The residue that stands out on this target is a phenylalanine on a β-strand, directly after three consecutive acidic residues, so a greasy aromatic ring sits next to concentrated negative charge. The target is an ImmA/IrrE family metallo-endopeptidase from Brevibacillus borstelensis, and the binder is a 92-residue helical miniprotein.

Target sequence: MDLSFYKTSEVEEWLYDLYKANGIYHACDLDIDHIASIFNAVIVESKNCRSQVIFDDEFCMILLGEHLDNKTRREHFFHELCHPLMHVGNQNHLPRGLVDLQEIQAAQFQLYSSIPVYMIEELVEEVNSWSQFEHLLSEEFQLPLHLVKKRLEQIKNRVYDGFISGGWSHRTLSKPIFQYDWRFRYFYQ

Starting binder: DLMELVEELMDQLERLRKKVEEVAKKGSPAGKEELEEAMKSVDEIAQKAAEIYEEVRKSGDDDDEEIGREIKELFRAAAKLYKRVKALEARL

Backbone model:
């Protein structure tokens, strides 16, 4: 798999610049308490088994189930993290149709934030099979195998799309919609 | 009455804030254990507040808008105290 064909989205570029500015270079640096502090969020233990996030313009509190093992706890953290970030945009100007698109992007954000593509380039060289790579990432990132599989499938599809579109779709389809998506504009503000 | 529960949690949090500031004033290594206890207490207060918040959301009662605002103030104060405790713990 040749990661040079993976084109980072604008959300990923913003996120990874922020991660690197805060010393997050390797899988071992993905400390969820540290990441929470970067986003002005607090992690609190929850006894009711339901992970959730409660936030407004001035605070964010991520409740994580007390009984969760570490891998599941980390998966839940990255799942809950995207909601306050999507809300940081200008809520008073959100078209209602974009709320539904935010839910789709939330699932993608979980994958981007939990397994950054720039952290796996060196790990690809350490393995001899796809299954071995999946298990390596699960252990390096301390995430459940099913989440790792989702991320790797996403990466594989984007590498393929980047390979196919290197002379085709980027130039013909790239122009309009993402340049005017208010969420990417407000994230950089 | 949910508002009475929220008000009780606010009082608990204020007493805890005062204890944390007394620990900060002393600055002794013995205060580390007290800060650990304070973090657990903040977690408990936030958990109880989250349970009330879920009940308010499920009810859909218009009269519960005021309770919802008070719960958000409680969360804001809890988050601030949590950050304060973590900062003090790092110094000891």
């Amino acid at each position: 798999m040749d990661l040079s064909f993976y084109k980072t989205s604008e959300v990923e570029e913003w996120l990874y610049d922020l991660y690197k500015a805060n010393g997050i270079y390797h899988a071992c640096d993905l400390d969820i308490d540290h990441i929470a502090s970067i986003f002005n969020a607090v992690i609190v233990e929850s006894k009711n088994c339901r992970s959730q996030v409660i936030f407004d313009d001035e605070f964010c509190m991520i409740l994580l189930g007390e009984h969760l093992d570490n891998k599941t706890r980390r998966e839940h953290f990255f799942h809950e993290l995207c909601h306050p970030l999507m809300h940081v945009g200008n809520q008073n100007h959100l078209p209602r149709g974009l709320v539904d698109l935010q839910e789709i992007q939330a699932a993608q954000f979980q994958l981007y934030s939990s397994i950054p593509v720039y952290m796996i380039e060196e790990l690809v060289e350490e393995v001899n099979s796809w299954s071995q790579f999946e298990h390596l990432l699960s252990e390096e990132f301390q995430l459940p195998l099913h989440l790792v599989k989702k991320r790797l499938e996403q990466i594989k599809n984007r590498v393929y799309d980047g390979f196919i579109s290197g002379g085709w779709s980027h130039r013909t389809l790239s122009k309009p919609i993402f340049q005017y998506d208010w969420r990417f504009r407000y994230f950089y503000q | 009455d949910l508002m009475e529960l929220v008000e009780e949690l606010m009082d608990q949090l204020e007493r805890l804030r005062k204890k944390v500031e007394e620990v900060a004033k002393k600055g002794s290594p013995a205060g580390k254990e007290e800060l650990e206890e304070a973090m657990k207490s903040v977690d408990e207060i936030a958990q109880k507040a989250a349970e009330i918040y879920e009940e308010v959301r499920k009810s859909g009662d218009d009269d519960d808008e005021e309770i919802g605002r008070e719960i958000k103030e409680l969360f804001r104060a809890a988050a601030k105290l949590y950050k304060r405790v973590k900062a003090l713990e790092a110094r000891l």

The phenylalanine is the target's Phe59, and the acids are Asp56, Asp57 and Glu58. Around them the site is mostly strand, with Val42, Ile54, Met61 and Leu63 offering nonpolar surface, and a polar loop from Lys47 to Cys49 leading to Arg50. The starting binder covered it with two helices. From helix 2, Asp43 and Ala46 lay against Val44, Gln47 reached Ser46 and the backbone of Lys47, Ala50 touched Leu63, Tyr53 covered Ile54, and Glu54 paired with Arg50. From helix 3, Phe75 sat over Ile54, Phe59 and Met61, Arg76 paired with Asp56 and Glu58, and Tyr82 and Lys83 held the Val42 end. The structures and every effect on binding were computed, the latter from a structure prediction model's scoring of the interface; nothing was measured.

The first mutant carried Ala50Val, in the middle of helix 2. Predicted binding with Ala50Val worsened, and the starting design remained the incumbent. Alanine had made a small nonpolar contact with the target's Leu63. The model could not place the valine mutant reliably, so its new contacts can't be read. Valine is just as nonpolar but bulkier, and the extra size may have been poorly tolerated here.

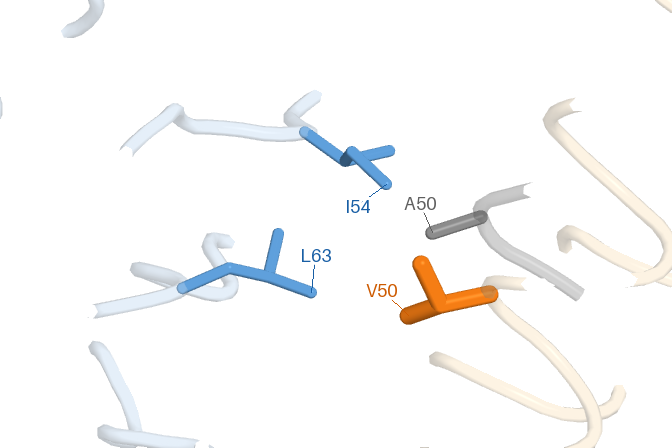
Close-up of Ala50Val, with the old side chain gray, the new one orange, and the target's Ile54 and Leu63 blue. Dashes in these pictures mark polar contacts in a single prediction; some don't hold up in repeat predictions, and the text doesn't count them.

The second mutant combined Gln47Val + Ala50His, two helix 2 swaps. Together, Gln47Val + Ala50His made predicted binding much weaker, and the incumbent stayed. Gln47 had rested on Ser46 and hydrogen-bonded to the backbone of Lys47, while Ala50 had touched Leu63. No dependable pose came back for the pair. Valine cannot make a side-chain hydrogen bond, which probably hurt at position 47, but the two swaps can't be separated.

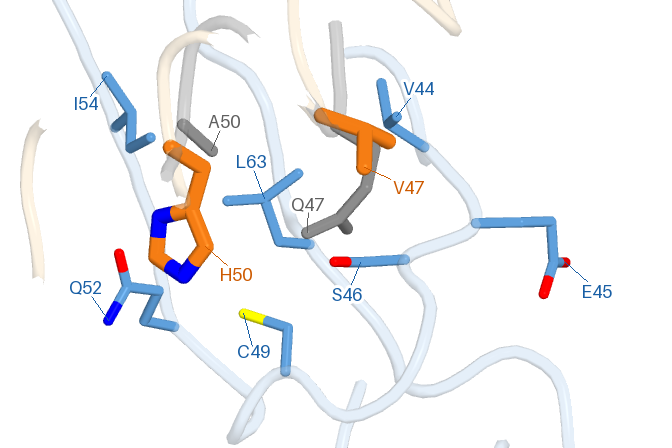
Close-up of Gln47Val + Ala50His, with the target's Val44, Glu45, Ser46, Cys49, Gln52, Ile54 and Leu63.

Next came Arg57Tyr + Lys83Leu, one swap on each of the two contacting helices. If Arg57Tyr + Lys83Leu was made, binding to the target was likely to be poorer, and the mutant was dropped. The binder's Arg57 had sat near the target's Arg50, like charge facing like charge, so losing it might have seemed harmless. Lys83 had hydrogen-bonded to Asn40 and lain along Val42. Leucine could keep only the nonpolar part of that role, a plausible cost, though the mutant's own placement was too uncertain to show it.

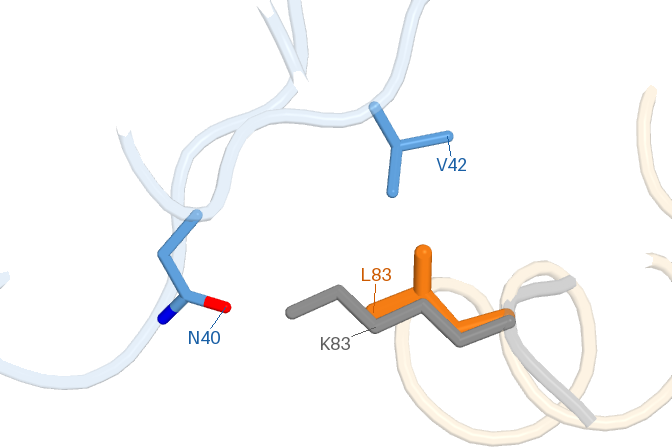
Close-up of Lys83Leu laid onto the earlier design's pose, with the target's Asn40 and Val42.

The mutant after that held three swaps, Glu54Asn + Ala79Leu + Lys83Arg. Predicted binding with Glu54Asn + Ala79Leu + Lys83Arg worsened sharply, and the incumbent stood. In the incumbent, Glu54 formed a salt bridge with the target's Arg50, Ala79 grazed Val42 and Met61, and Lys83 served Asn40 and Val42. Asparagine is neutral, so the salt bridge could not survive, and that is a likely part of the loss. How much the larger leucine or the arginine added is unknown, because the model settled on no clear arrangement.

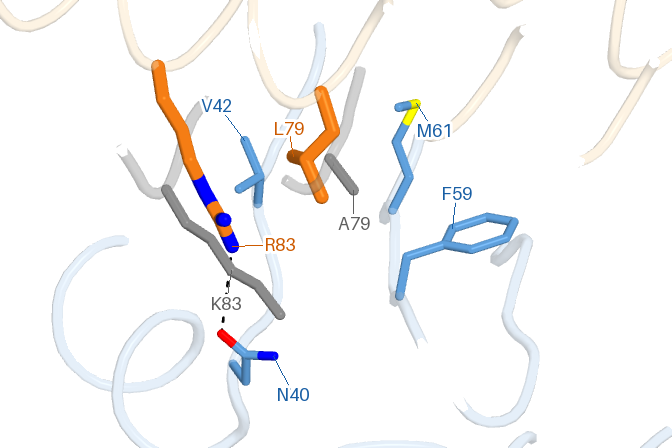
Close-up of Ala79Leu and Lys83Arg, with the target's Asn40, Val42, Phe59 and Met61.

The following mutant was Gln47Leu + Lys86Arg. Gln47Leu + Lys86Arg made predicted binding weaker, and it was not kept. Lys86, near the end of helix 3, had no steady partner on the target, and arginine preserved its charge. Gln47 did have partners, Ser46 and the backbone of Lys47. Leucine, like valine before it, has no polar group to offer them, so position 47 is the likelier source of the trouble, although the pose was again unreliable.

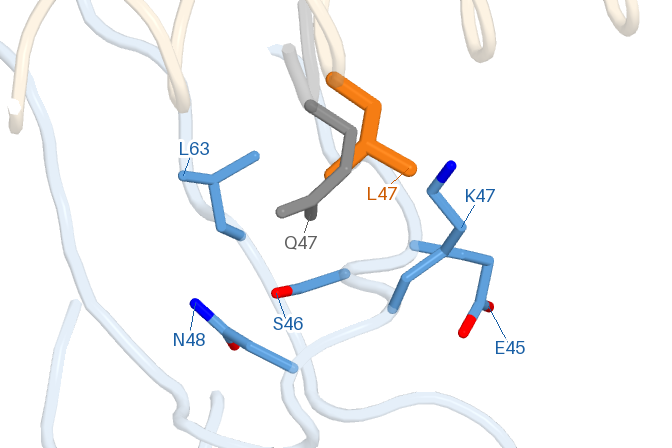
Close-up of Gln47Leu, with the target's Glu45, Ser46, Lys47, Asn48 and Leu63.

Helix 3 then took Lys72Met + Ala79Thr. If Lys72Met + Ala79Thr was made, binding to the target was likely to be far better, and this mutant became the incumbent. Lys72 had only skimmed Phe59; Met72 lay against both Ile54 and Phe59. Ala79 had brushed Val42 and Met61; Thr79 rested on Val42 and Phe59. Elsewhere, Asp43 gained contact with Glu45, and Glu51 with Cys49. A flexible nonpolar side chain suits a greasy patch better than a charged one, which probably helped at position 72, but the two swaps were never tried apart.

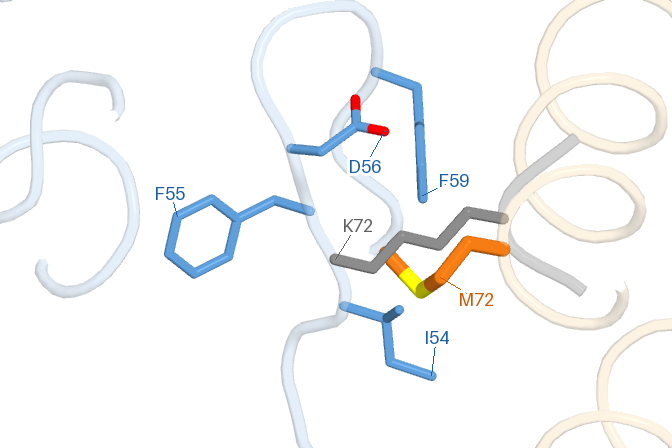
Close-up of Lys72Met, with the target's Ile54, Phe55, Asp56 and Phe59.

On that background came Glu54Tyr + Arg76Met. Predicted binding with Glu54Tyr + Arg76Met worsened greatly, and the incumbent was unchanged. Both swaps removed charges that had been paired: Glu54 with the target's Arg50, and Arg76 with Asp56 and Glu58, where it also lay against Phe59. Neither tyrosine nor methionine can replace a salt bridge, which likely explains much of the drop. The model had no firm view of where the new side chains went, and the shares of blame can't be divided.

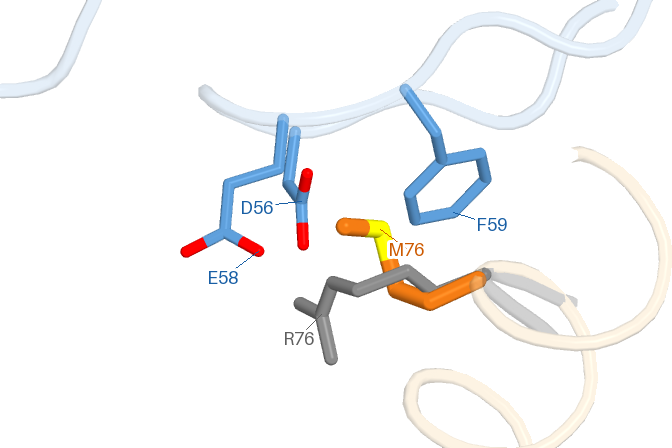
Close-up of Arg76Met laid onto the earlier design's pose, with the target's Asp56, Glu58 and Phe59.

Position 47 was changed again, this time alone, as Gln47Asp. Gln47Asp made predicted binding stronger, and the mutant became the incumbent. Gln47 had touched Ser46 and Lys47 and hydrogen-bonded to the backbone of Lys47. Asp47 kept that bond, added one to the backbone of Asn48 and another to Ser46, and still rested on Ser46. Glu51 lost its contact with Cys49. The shorter, charged side chain seems to satisfy this polar loop better than glutamine did.

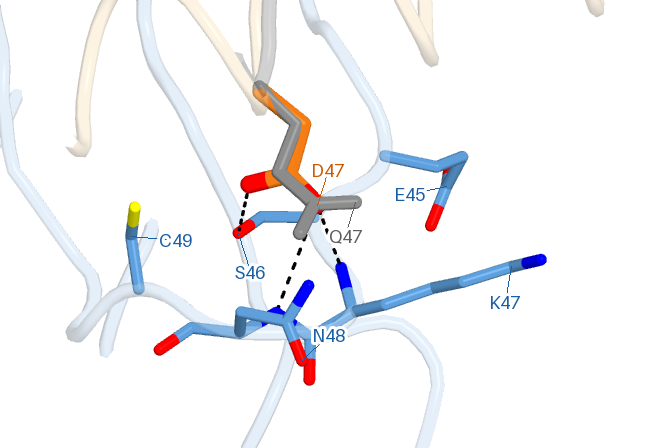
Close-up of Gln47Asp, with the target's Glu45, Ser46, Lys47, Asn48 and Cys49.

Two swaps away from the interface followed, Glu4Ala + Asp63Glu. If Glu4Ala + Asp63Glu was made, binding to the target was likely to be comparable, and the incumbent was retained. Glu4 on helix 1 and Asp63 on helix 3 had no steady contact with the target, and neither did their replacements. The flat result fits that.

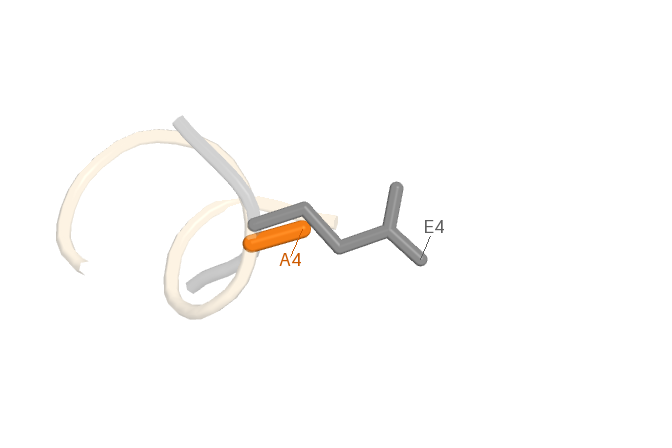
Close-up of Glu4Ala, where no target residue is close enough to be drawn.

Helix 2 then received Ala50Val + Glu51Pro + Tyr53Leu. Predicted binding with Ala50Val + Glu51Pro + Tyr53Leu improved, and this mutant became the incumbent. Ala50 had only grazed Cys49, Gln52 and Leu63, whereas Val50 sat firmly on Cys49. Glu51 had contacted Asn48 and hydrogen-bonded to it; Pro51 had no steady contact. Leu53 covered Ile54, as Tyr53 had. Arg57 was no longer crowded by the target's Arg50, but Arg76 lost its salt bridge with Asp56. The firmer contact at position 50 may have helped, yet the same valine had done poorly by itself in the starting design, so the credit belongs to the set and its background.

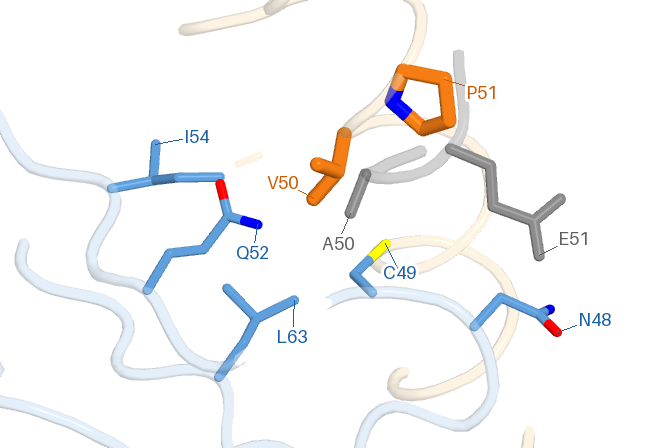
Close-up of Ala50Val and Glu51Pro, with the target's Asn48, Cys49, Gln52, Ile54 and Leu63.

Val23Leu, on helix 1, was the next mutant. Val23Leu made predicted binding no different, and the incumbent stayed. Neither side chain had a steady contact with the target, and one nonpolar residue simply replaced another.

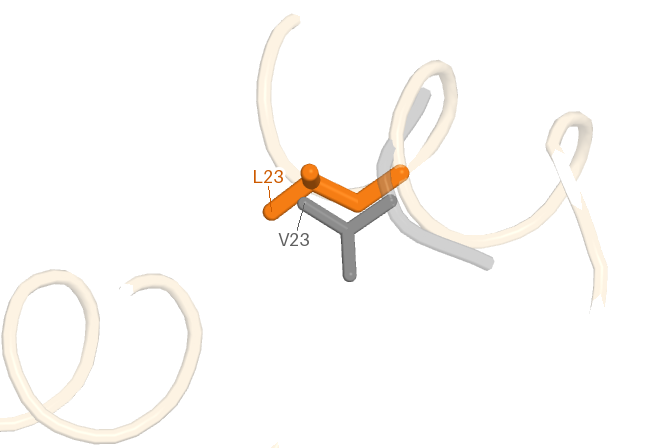
Close-up of Val23Leu, where no target residue is close enough to be drawn.

The next mutant put three swaps on helix 3, Asp62Pro + Ala78Leu + Glu89Arg. If Asp62Pro + Ala78Leu + Glu89Arg was made, binding to the target was likely to be about as good, and it was not carried forward. Positions 62 and 89 had no steady contact before or after. Ala78 had grazed Met61, and Leu78 did no more, so the larger side chain bought no firmer contact.

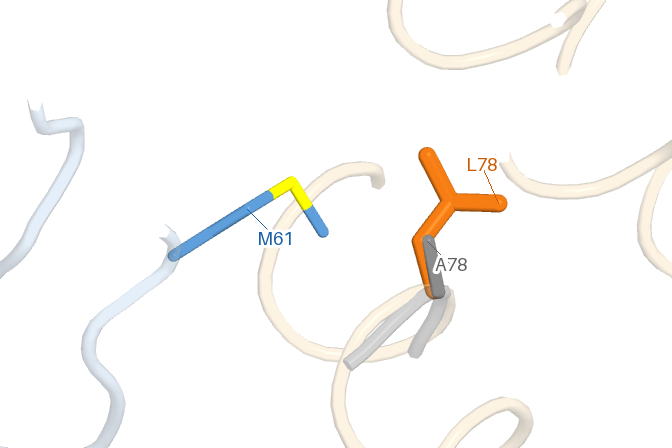
Close-up of Ala78Leu, with the target's Met61.

Lys25Ala + Met39Ala came next, on helices 1 and 2. Predicted binding with Lys25Ala + Met39Ala worsened, and the incumbent held its place. Neither residue had a steady contact with the target, before or after, so the contacts don't explain the loss. The two side chains may have supported the binder's own fold, but that is only a possibility.

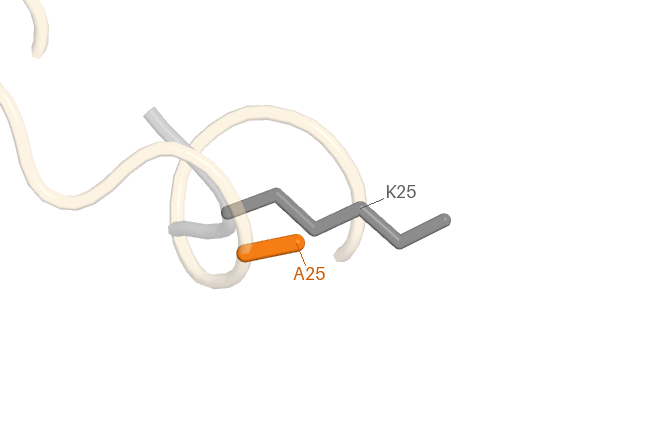
Close-up of Lys25Ala, where no target residue is close enough to be drawn.

The loop between helices 2 and 3 then took Gly60Pro. Gly60Pro made predicted binding no different, and the incumbent stayed. Position 60 had no steady target contact with either residue. Arg76 did regain its salt bridge with Asp56, but that brought no overall advantage.

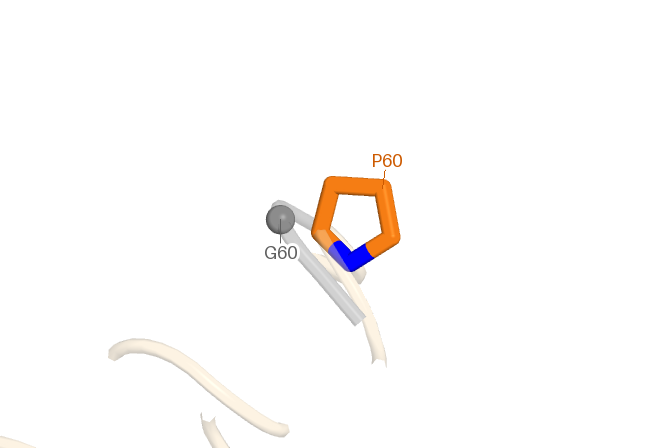
Close-up of Gly60Pro, where no target residue is close enough to be drawn.

Then came Asp43Gln + Asp61Ser + Asp63Glu. If Asp43Gln + Asp61Ser + Asp63Glu was made, binding to the target was likely to be comparable, and the incumbent was not replaced. Asp43 had rested on Val44 and Glu45 and hydrogen-bonded to the backbone of Glu45. Gln43 kept the two contacts but lost the bond, apparently at little cost. Positions 61 and 63 had no steady contact either way.

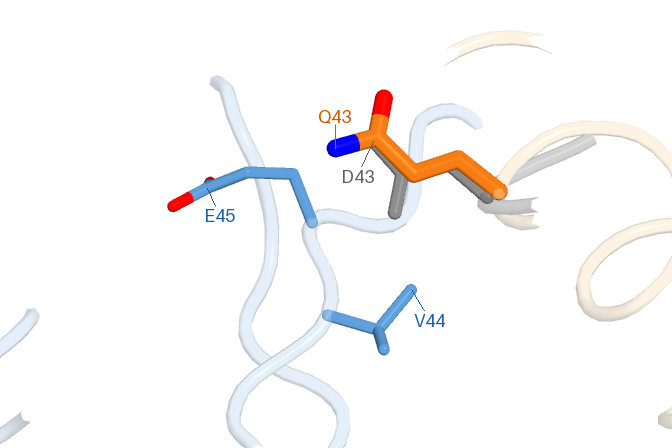
Close-up of Asp43Gln, with the target's Val44 and Glu45.

That was the last trial, and the overall best was the mutant carrying Lys72Met, Ala79Thr, Gln47Asp, Ala50Val, Glu51Pro and Tyr53Leu. It was predicted to bind far better than the starting design, with a confidently modelled interface.

Final binder: DLMELVEELMDQLERLRKKVEEVAKKGSPAGKEELEEAMKSVDEIADKAVPILEEVRKSGDDDDEEIGREIMELFRAATKLYKRVKALEARL

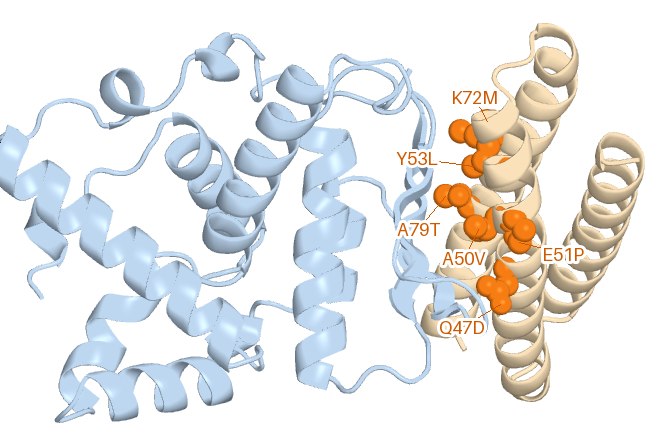
The whole final complex, with the target pale blue, the binder pale orange, and the side chains that differ from the start as orange spheres.

What the predictions favor for this target is a nonpolar center with polar, correctly charged edges. Over Ile54 and Phe59, binder positions 53, 72 and 75 carry the center and want nonpolar side chains: leucine, methionine and the never-altered phenylalanine. Position 79, against Val42 and Phe59, did well with threonine alongside Met72, while leucine appeared only in a failed trio.

The loop at Ser46 to Asn48 wants a polar partner at position 47. Aspartate is the clearest lesson, since it was tested alone; valine and leucine both fell short, though in company. Position 50 can use valine against Cys49, but only in the right background.

Beside the acids, position 76 should probably stay arginine, which kept its salt bridge with Glu58 in the final design. Glutamate at 54 also looks worth keeping, since both mutants that replaced it were predicted to be much worse, again with other swaps present. At the Val42 end, Tyr82 bonded to the backbone of Ile43, and Lys83 looks safer than leucine or arginine, though neither was tried alone. Lys86 ended up paired with Asp33.

The things to avoid are stripping charge from paired positions and putting purely greasy side chains against the polar loop. Swaps far from the target mostly changed little, but Lys25Ala + Met39Ala is a reminder that distance from the interface doesn't guarantee a harmless change.